The target, a flavin reductase from Actinoplanes (possibly a single domain of it): MTDPLAAGAAHQPDPATYACLACTLPWPCTPARDYLVASTPDRVQLAMRMWDELEKVAGLDGQHPADLFDRFLRWMR

The starting antibody Fv, with VH and VL each numbered sequentially: VH: QITLKESGPTLVKPTQTLTLTCTVSGFDLSKSLIHWIRQPPGKALEWLGVIFARGLKFYNAAFMSRLTITKDNSKNQVVLTMNNMDPVDTATYYCARLDVLVVYFAYWGQGTLVTVSS VL: DIQMTQSPSSLSASVGDRVTITCKASQDIYDSLAWYQQKPGKAPKLLIYDATSRYTGVPDRFSGSGYGTDFTFTISSLQPEDIATYFCQQYKYGPFTFGQGTKLEIK

Structure prediction before any mutation:
């Protein structure tokens, strides 16, 4: 059986584009989100991680803050 | 205790530049985002912009030609600068911070009323 | 920009009354809506987030409902300390936009 945590771990962001290296969707993709939840049970720690990742993407392409908040934060609810 | 407090002039003449300072405490400004929001008398709040933890800035397109937000982490200060003030810019100006877990404004300064008149 | 239209603009009610305020978005914002209370000379205070969830420390007489474009804020039994202006905010799309507010008074 494939471990869902092991499969999700392969879904890492391309540092230049923040597309997922495994599936090419915008990171965090669904498998990456599942992995992040499973590997980061403390919600505050996960949120702080996602704020850091959000600011990295904001520096890359100037996507509007509301869109970044939706992509990186609102899925954790 | 998380606090934010706006300070600066309360009266500005048309065409002058407004400078407001948000002084924060109870959290690490170097790891936080600070927003500026204003409320004209009797009207809806207007979001002006945000400065990110590392200094990246986003402005509301309606204001971006004359708006600058900067910060100094060592002084726990975020500074709003707005050029070419007009009487329609008369408003109470707030700085605000989001709750870490969600995208809504849980922490606000008390606000400062800025009047723009001749 | 997403327009947020509140109704009514002002409201007068008695202590113990059920109070209902509505907010309509010009586009689908899903559940990305917050409700705030603002007393004169004071900063806004967050009451409801994600359309229906009460923020920490908010009394359970305050509630929110709705999804998509039509949202409702309710005070189940009005108390004297609830005199304030109430407004909604959307945070689905940039720029963040706010309703114009509903001024609530006690008869």
């Amino acid at each position: 059986m494939t471990d869902p945590l092991a499969a999700g771990a392969a879904h890492q962001p391309d540092p230049a584009t923040y597309a997922c290296l495994a599936c090419t969707l915008p990171w965090p993709c669904t498998p990456a989100r599942d992995y992040l939840v499973a590997s980061t049970p403390d919600r505050v720690q996960l949120a702080m991680r996602m704020w850091d990742e959000l600011e990295k993407v904001a520096g890359l392409d100037g996507q509007h803050p509301a869109d970044l908040f939706d992509r990186f934060l609102r899925w954790m609810r | 205790q998380i606090t934010l407090k706006e300070s600066g002039p309360t009266l500005v003449k048309p065409t002058q530049t407004l400078t407001l300072t948000c002084t924060v405490s109870g959290f690490d400004l170097s790891k936080s985002l600070i927003h500026w929001i204003r409320q004209p008398p009797g009207k809806a709040l207007e979001w002006l912009g945000v400065i990110f933890a590392r200094g990246l800035k986003f402005y509301n397109a309606a204001f971006m030609s004359r708006l600058t937000i900067t910060k100094d982490n060592s002084k726990n200060q975020v500074v709003l600068t707005m050029n070419n003030m007009d009487p329609v810019d008369t408003a109470t100006y707030y700085c605000a911070r989001l709750d870490v877990l969600v995208v809504y404004f849980a922490y606000w300064g008390q606000g400062t009323l800025v009047t723009v008149s001749s | 920009d997403i327009q947020m239209t509140q109704s009514p603009s002002s409201l007068s009610a008695s202590v113990g009354d059920r109070v209902t305020i509505t907010c309509k978005a010009s586009q689908d914002i899903y559940d990305s809506l917050a409700w705030y209370q603002q007393k004169p000379g004071k900063a806004p205070k967050l009451l409801i987030y994600d359309a229906t969830s009460r923020y920490t420390g908010v009394p359970d007489r305050f509630s929110g409902s709705g999804y998509g474009t039509d949202f409702t804020f309710t005070i189940s039994s009005l108390q004297p300390e609830d005199i304030a202006t109430y407004f909604c905010q959307q945070y689905k799309y940039g720029p963040f936009t706010f309703g114009q507010g509903t001024k609530l008074e006690i008869k």

The site was mostly helical. It offered nonpolar side chains such as Trp51, Pro65, Phe69 and Leu73, along with acidic Glu55 and Asp70 and basic Arg74 and Arg77. In the starting design, VH covered much of the nonpolar surface and reached Glu55, while VL made salt bridges to Asp70 and Arg77. All structures here were modelled, so every effect on binding is a prediction rather than a measurement.

The first candidate, VH p.Val100Gln, was predicted to be neutral. Valine at this CDR-H3 position made a backbone hydrogen bond to target Trp51, and glutamine kept it. VH Phe52 also picked up target Leu68, but the starting design remained the best design so far.

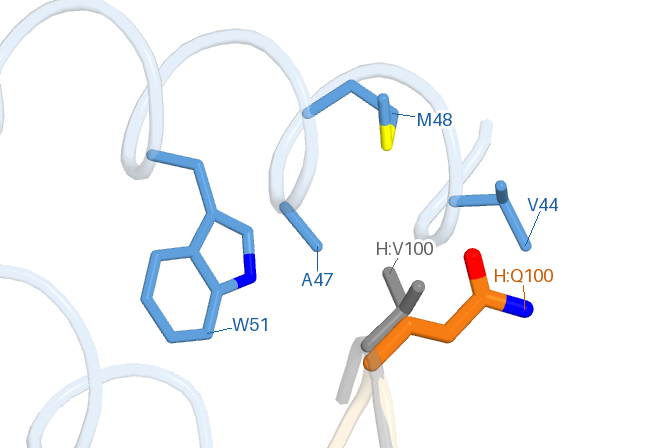
VH p.Val100Gln, with the old side chain in gray, the new one in orange, and target Val44, Ala47, Met48 and Trp51 in blue. Here and below, any dashes link polar atoms that lie close in one sampled model; the text counts only contacts that most of the models share.

VL p.Lys92Phe ranked lower. The CDR-L3 lysine had formed a salt bridge with target Asp70, while also sitting near the like charge of target Arg74. The variant could not be placed reliably, but losing the bridge may have cost more than relieving the repulsion saved.

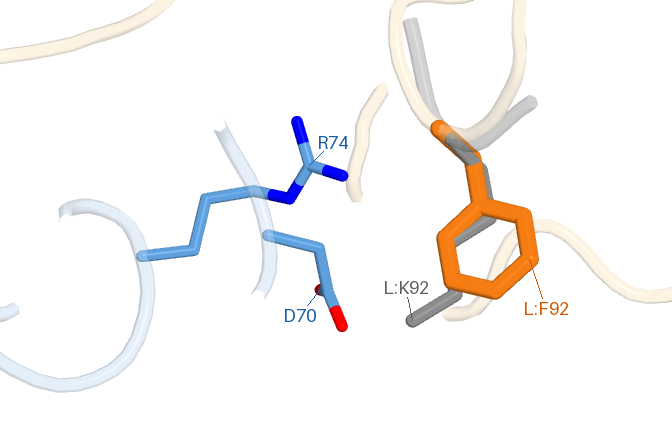
VL p.Lys92Phe laid onto the earlier pose, beside target Asp70 and Arg74.

VH p.Val103Lys came out far behind in the prediction. In CDR-H3, valine had rested against target Phe69 and Leu73. No trustworthy arrangement emerged for lysine, plausibly because a long, charged side chain is costly to bury against two hydrophobic residues.

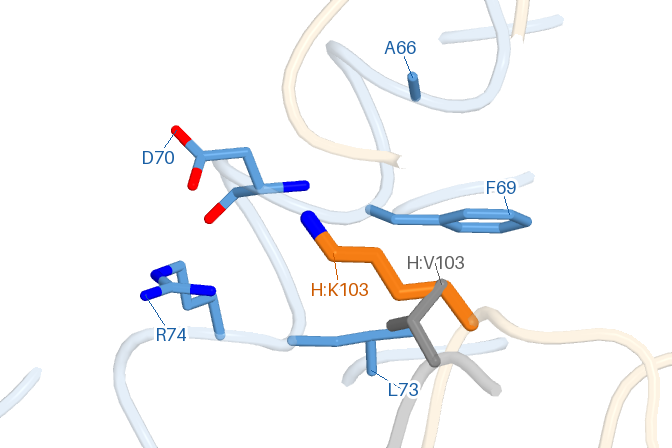
VH p.Val103Lys among target Ala66, Phe69, Asp70, Leu73 and Arg74.

With VL p.Gly94Gln, the antibody was predicted to bind worse. This CDR-L3 glycine had only grazed target His64 and Ala66. The new complex was too uncertain to interpret, and those faint original contacts did not explain the decline.

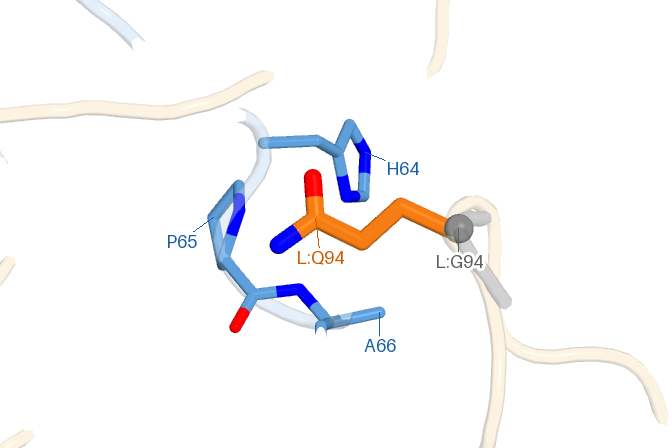
VL p.Gly94Gln superimposed on the earlier pose, with target His64, Pro65 and Ala66.

The swap VH p.Phe52Ser was predicted to be strongly deleterious. The CDR-H2 ring had lain against target Leu54, Glu55 and Pro65. Small, polar serine probably could not cover the same surface, although its own placement remained unresolved.

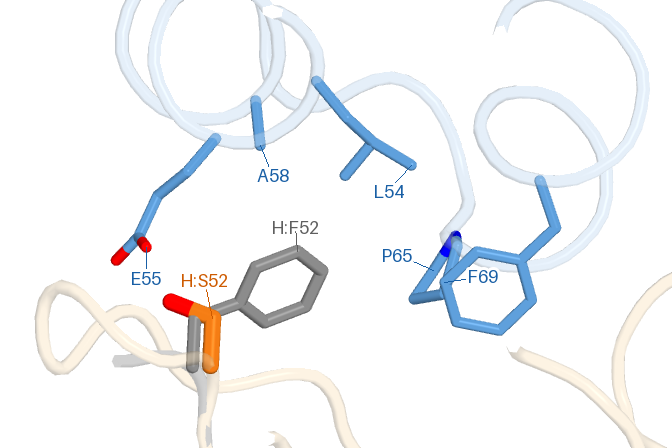
VH p.Phe52Ser overlaid on the earlier pose, near target Leu54, Glu55, Pro65 and Phe69.

VL p.Asp31Trp ranked about level with the best design so far and was not kept. The CDR-L1 aspartate had made a salt bridge to target Arg77, and tryptophan packed against that arginine instead. Arginine can pair with either a carboxylate or an aromatic face, so one interaction may have stood in for the other.

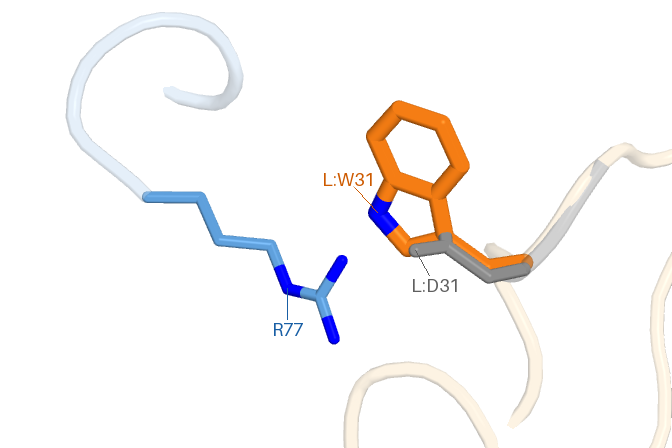
VL p.Asp31Trp next to target Arg77.

VH p.Phe58Asn came out behind in the prediction. This CDR-H2 phenylalanine had covered target Ala58, Gly62 and Pro65, whose side chains, where present, offer an amide no hydrogen bonds. The variant had no dependable pose, leaving lost nonpolar contact as a likely cause.

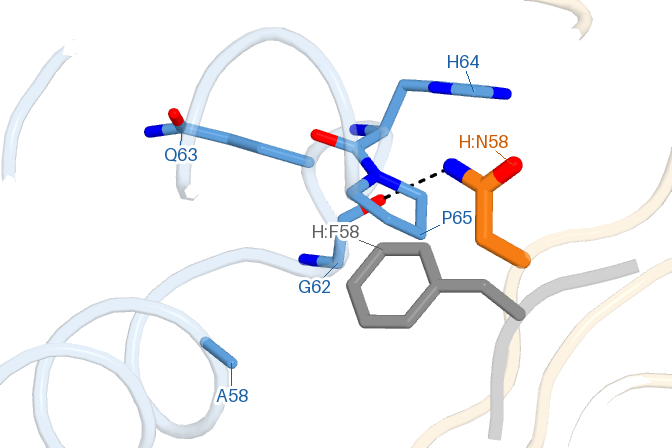
VH p.Phe58Asn with target Ala58, Gly62, Gln63, His64 and Pro65.

The candidate carrying VH p.Lys in place of the other CDR-H2 ring, VH p.Phe52Lys, ranked far lower. How it sat on the target was unclear. Lysine might have been expected to suit target Glu55, but taken with the serine result, this suggested that the broad ring against target Leu54 and Pro65 mattered more than a complementary charge.

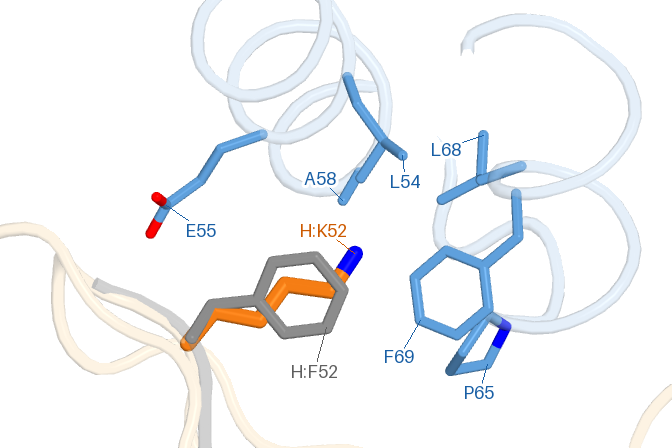
VH p.Phe52Lys laid onto the earlier pose, among target Leu54, Glu55, Pro65, Leu68 and Phe69.

VH p.Val100Lys left the prediction essentially unchanged. The backbone hydrogen bond to target Trp51 survived, while one between VH Arg54 and target Glu55 disappeared. Unlike VH position 103, this spot appeared to tolerate a positive charge.

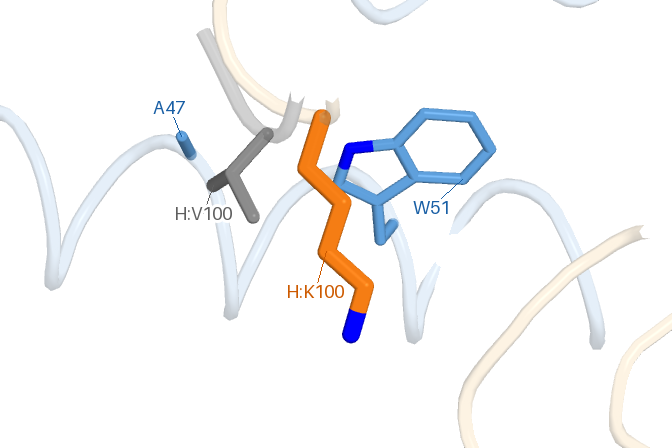
VH p.Val100Lys beside target Ala47 and Trp51.

VH p.Val100Ser was predicted to be neutral, so the starting design still stood. Serine preserved the same hydrogen bond to target Trp51. A contact made through the backbone would explain why such different side chains fared alike.

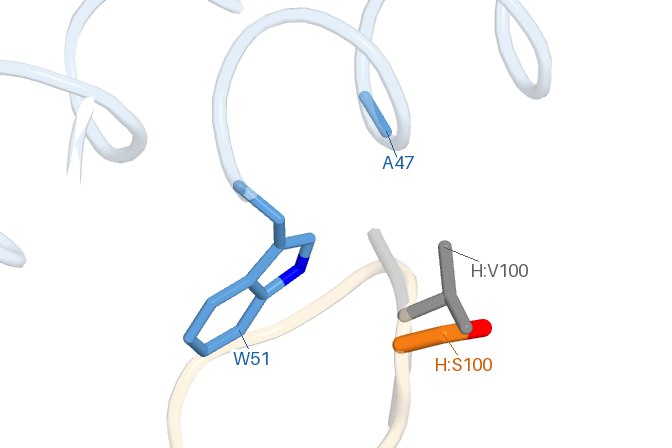
VH p.Val100Ser with target Ala47 and Trp51.

VL p.Gly94Asp came out far ahead in the prediction and became the best design so far. Where glycine had hardly reached the target, aspartate nestled against its His64, Pro65 and Ala66 and hydrogen-bonded to the Ala66 backbone. Elsewhere, VH Phe52 added contacts with target Leu68 and Phe69, and VH Ala53 settled against target Glu55. A short carboxylate is well suited to accepting a hydrogen bond from an exposed backbone NH near the start of a helix. That may be why aspartate helped where the longer, uncharged glutamine had hurt.

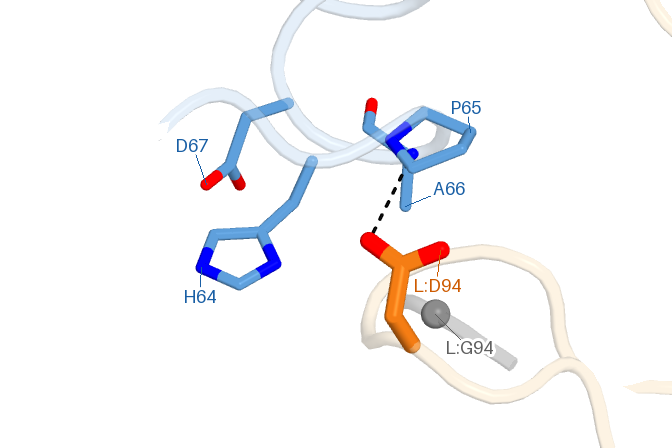
VL p.Gly94Asp against target His64, Pro65, Ala66 and Asp67.

On that background, VH p.Phe58Leu was predicted to bind far worse and was dropped. Phenylalanine had spanned target Ala58 and Pro65, whereas leucine reached only the proline. The newly gained contacts of VH Phe52 and Ala53 also vanished, although VH Leu56 now met target Gly59 and VH Leu101 met target Arg43. With both asparagine and leucine falling short, the position seemed to need the ring's size and shape beyond simple hydrophobicity.

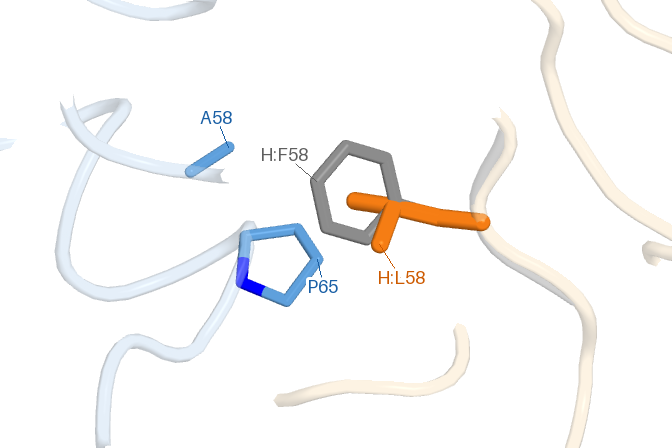
VH p.Phe58Leu near target Ala58 and Pro65, with the old binder laid onto the new pose.

VH p.Leu33Glu ranked higher and was carried forward alongside VL Asp94. The CDR-H1 leucine had touched target Trp51 and Phe69, and glutamate retained only Trp51. VH Val100 gained a contact with target Ala47 and VH Leu101 with target Arg43, while VH Ala53 lost its packing against target Glu55. The new charge formed no salt bridge, and the contacts gave no clear reason for the improvement.

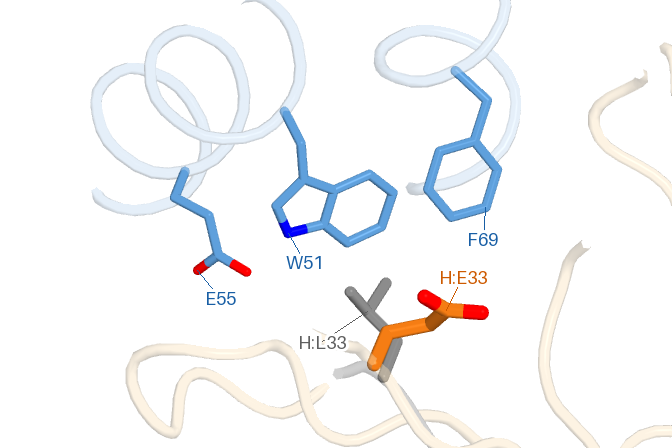
VH p.Leu33Glu among target Trp51, Glu55 and Phe69.

Adding VH p.Leu56Lys was predicted to be beneficial, and the swap joined the best design so far. Both leucine and lysine leaned on target Ala58 from CDR-H2. VH Ala53 regained its packing against target Glu55, and the contacts just acquired by VH Val100 and Leu101 were lost. Lysine's hydrocarbon stem can substitute for leucine, and its charge may have suited the nearby Glu55, though no salt bridge appeared.

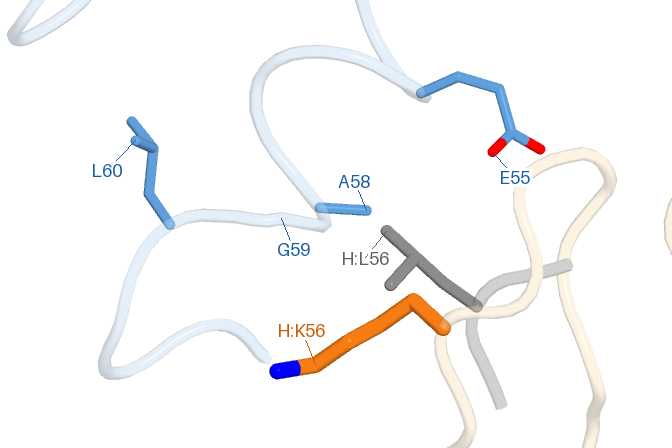
VH p.Leu56Lys alongside target Glu55, Ala58, Gly59 and Leu60.

The paired swaps VH p.Val100Gln / VL p.Tyr91Met came out ahead in the prediction, and both were kept. VH Gln100 held on to the packing and backbone hydrogen bond with target Trp51 and extended to target Met48. In CDR-L3, Met91 kept tyrosine's contact with target Phe69 but gave up the one with target Arg74. VH Phe52 also gained contact with target Pro65, while VH His35 lost touch with target Phe69. Glutamine alone had been neutral, but in a different background, so neither swap could take sole credit.

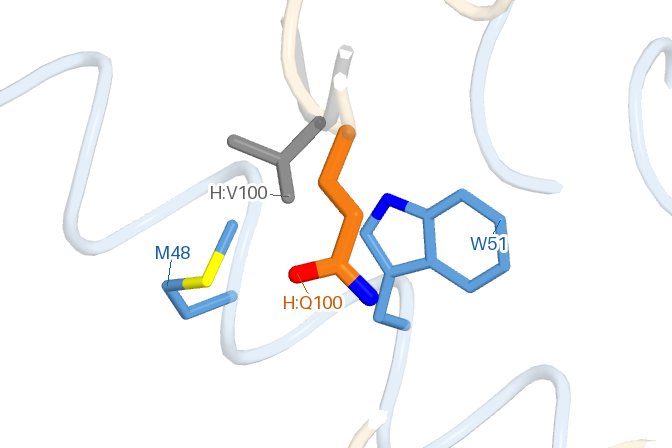
The VH p.Val100Gln half of the pair, with target Met48 and Trp51.

That candidate was the best overall. It combined VH p.Leu33Glu / p.Leu56Lys / p.Val100Gln with VL p.Tyr91Met / p.Gly94Asp, ranked far higher than the start, and had a confidently modelled interface.

Its sequence: VH: QITLKESGPTLVKPTQTLTLTCTVSGFDLSKSEIHWIRQPPGKALEWLGVIFARGKKFYNAAFMSRLTITKDNSKNQVVLTMNNMDPVDTATYYCARLDQLVVYFAYWGQGTLVTVSS VL: DIQMTQSPSSLSASVGDRVTITCKASQDIYDSLAWYQQKPGKAPKLLIYDATSRYTGVPDRFSGSGYGTDFTFTISSLQPEDIATYFCQQMKYDPFTFGQGTKLEIK

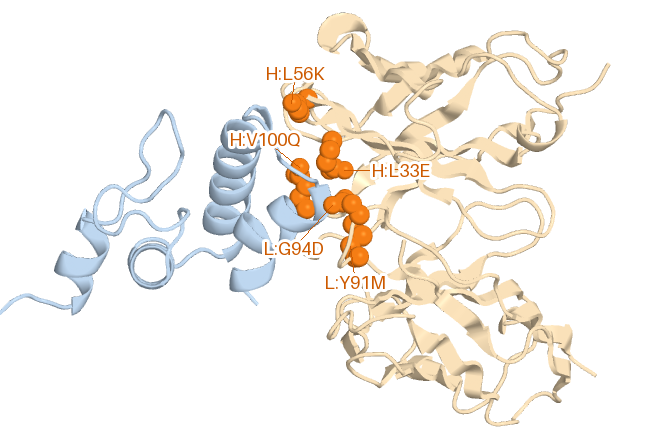
The whole final complex, with the target in pale blue, the binder in pale orange, and side chains that differ from the start as orange spheres.

Against this target, the predictions favored a hydrophobic core with well-placed polar contacts around it. The core called for aromatic rings at VH 52 and 58, covering the target surface around Leu54, Pro65 and Leu68, and a compact nonpolar residue at VH 103 against target Phe69 and Leu73. VH Leu98 and VL Phe96 also met Phe69, though neither was varied. Among polar contacts, the predictions preferred aspartate at VL 94 for the backbone of target Ala66, and lysine at VL 92 for target Asp70.

Glutamate at VH 33 and lysine at VH 56 were also favored, for less certain reasons, as was the combination of VH Gln100 and VL Met91. There was room for variety at VH 100, which bonded to target Trp51 through its backbone, and VL 31 could meet target Arg77 with either an acid or an aromatic ring. The predictions argued against replacing either CDR-H2 phenylalanine with a smaller or charged residue, putting a positive charge at VH 103, using glutamine at VL 94, or trading the salt bridge at VL 92 for a hydrophobic ring.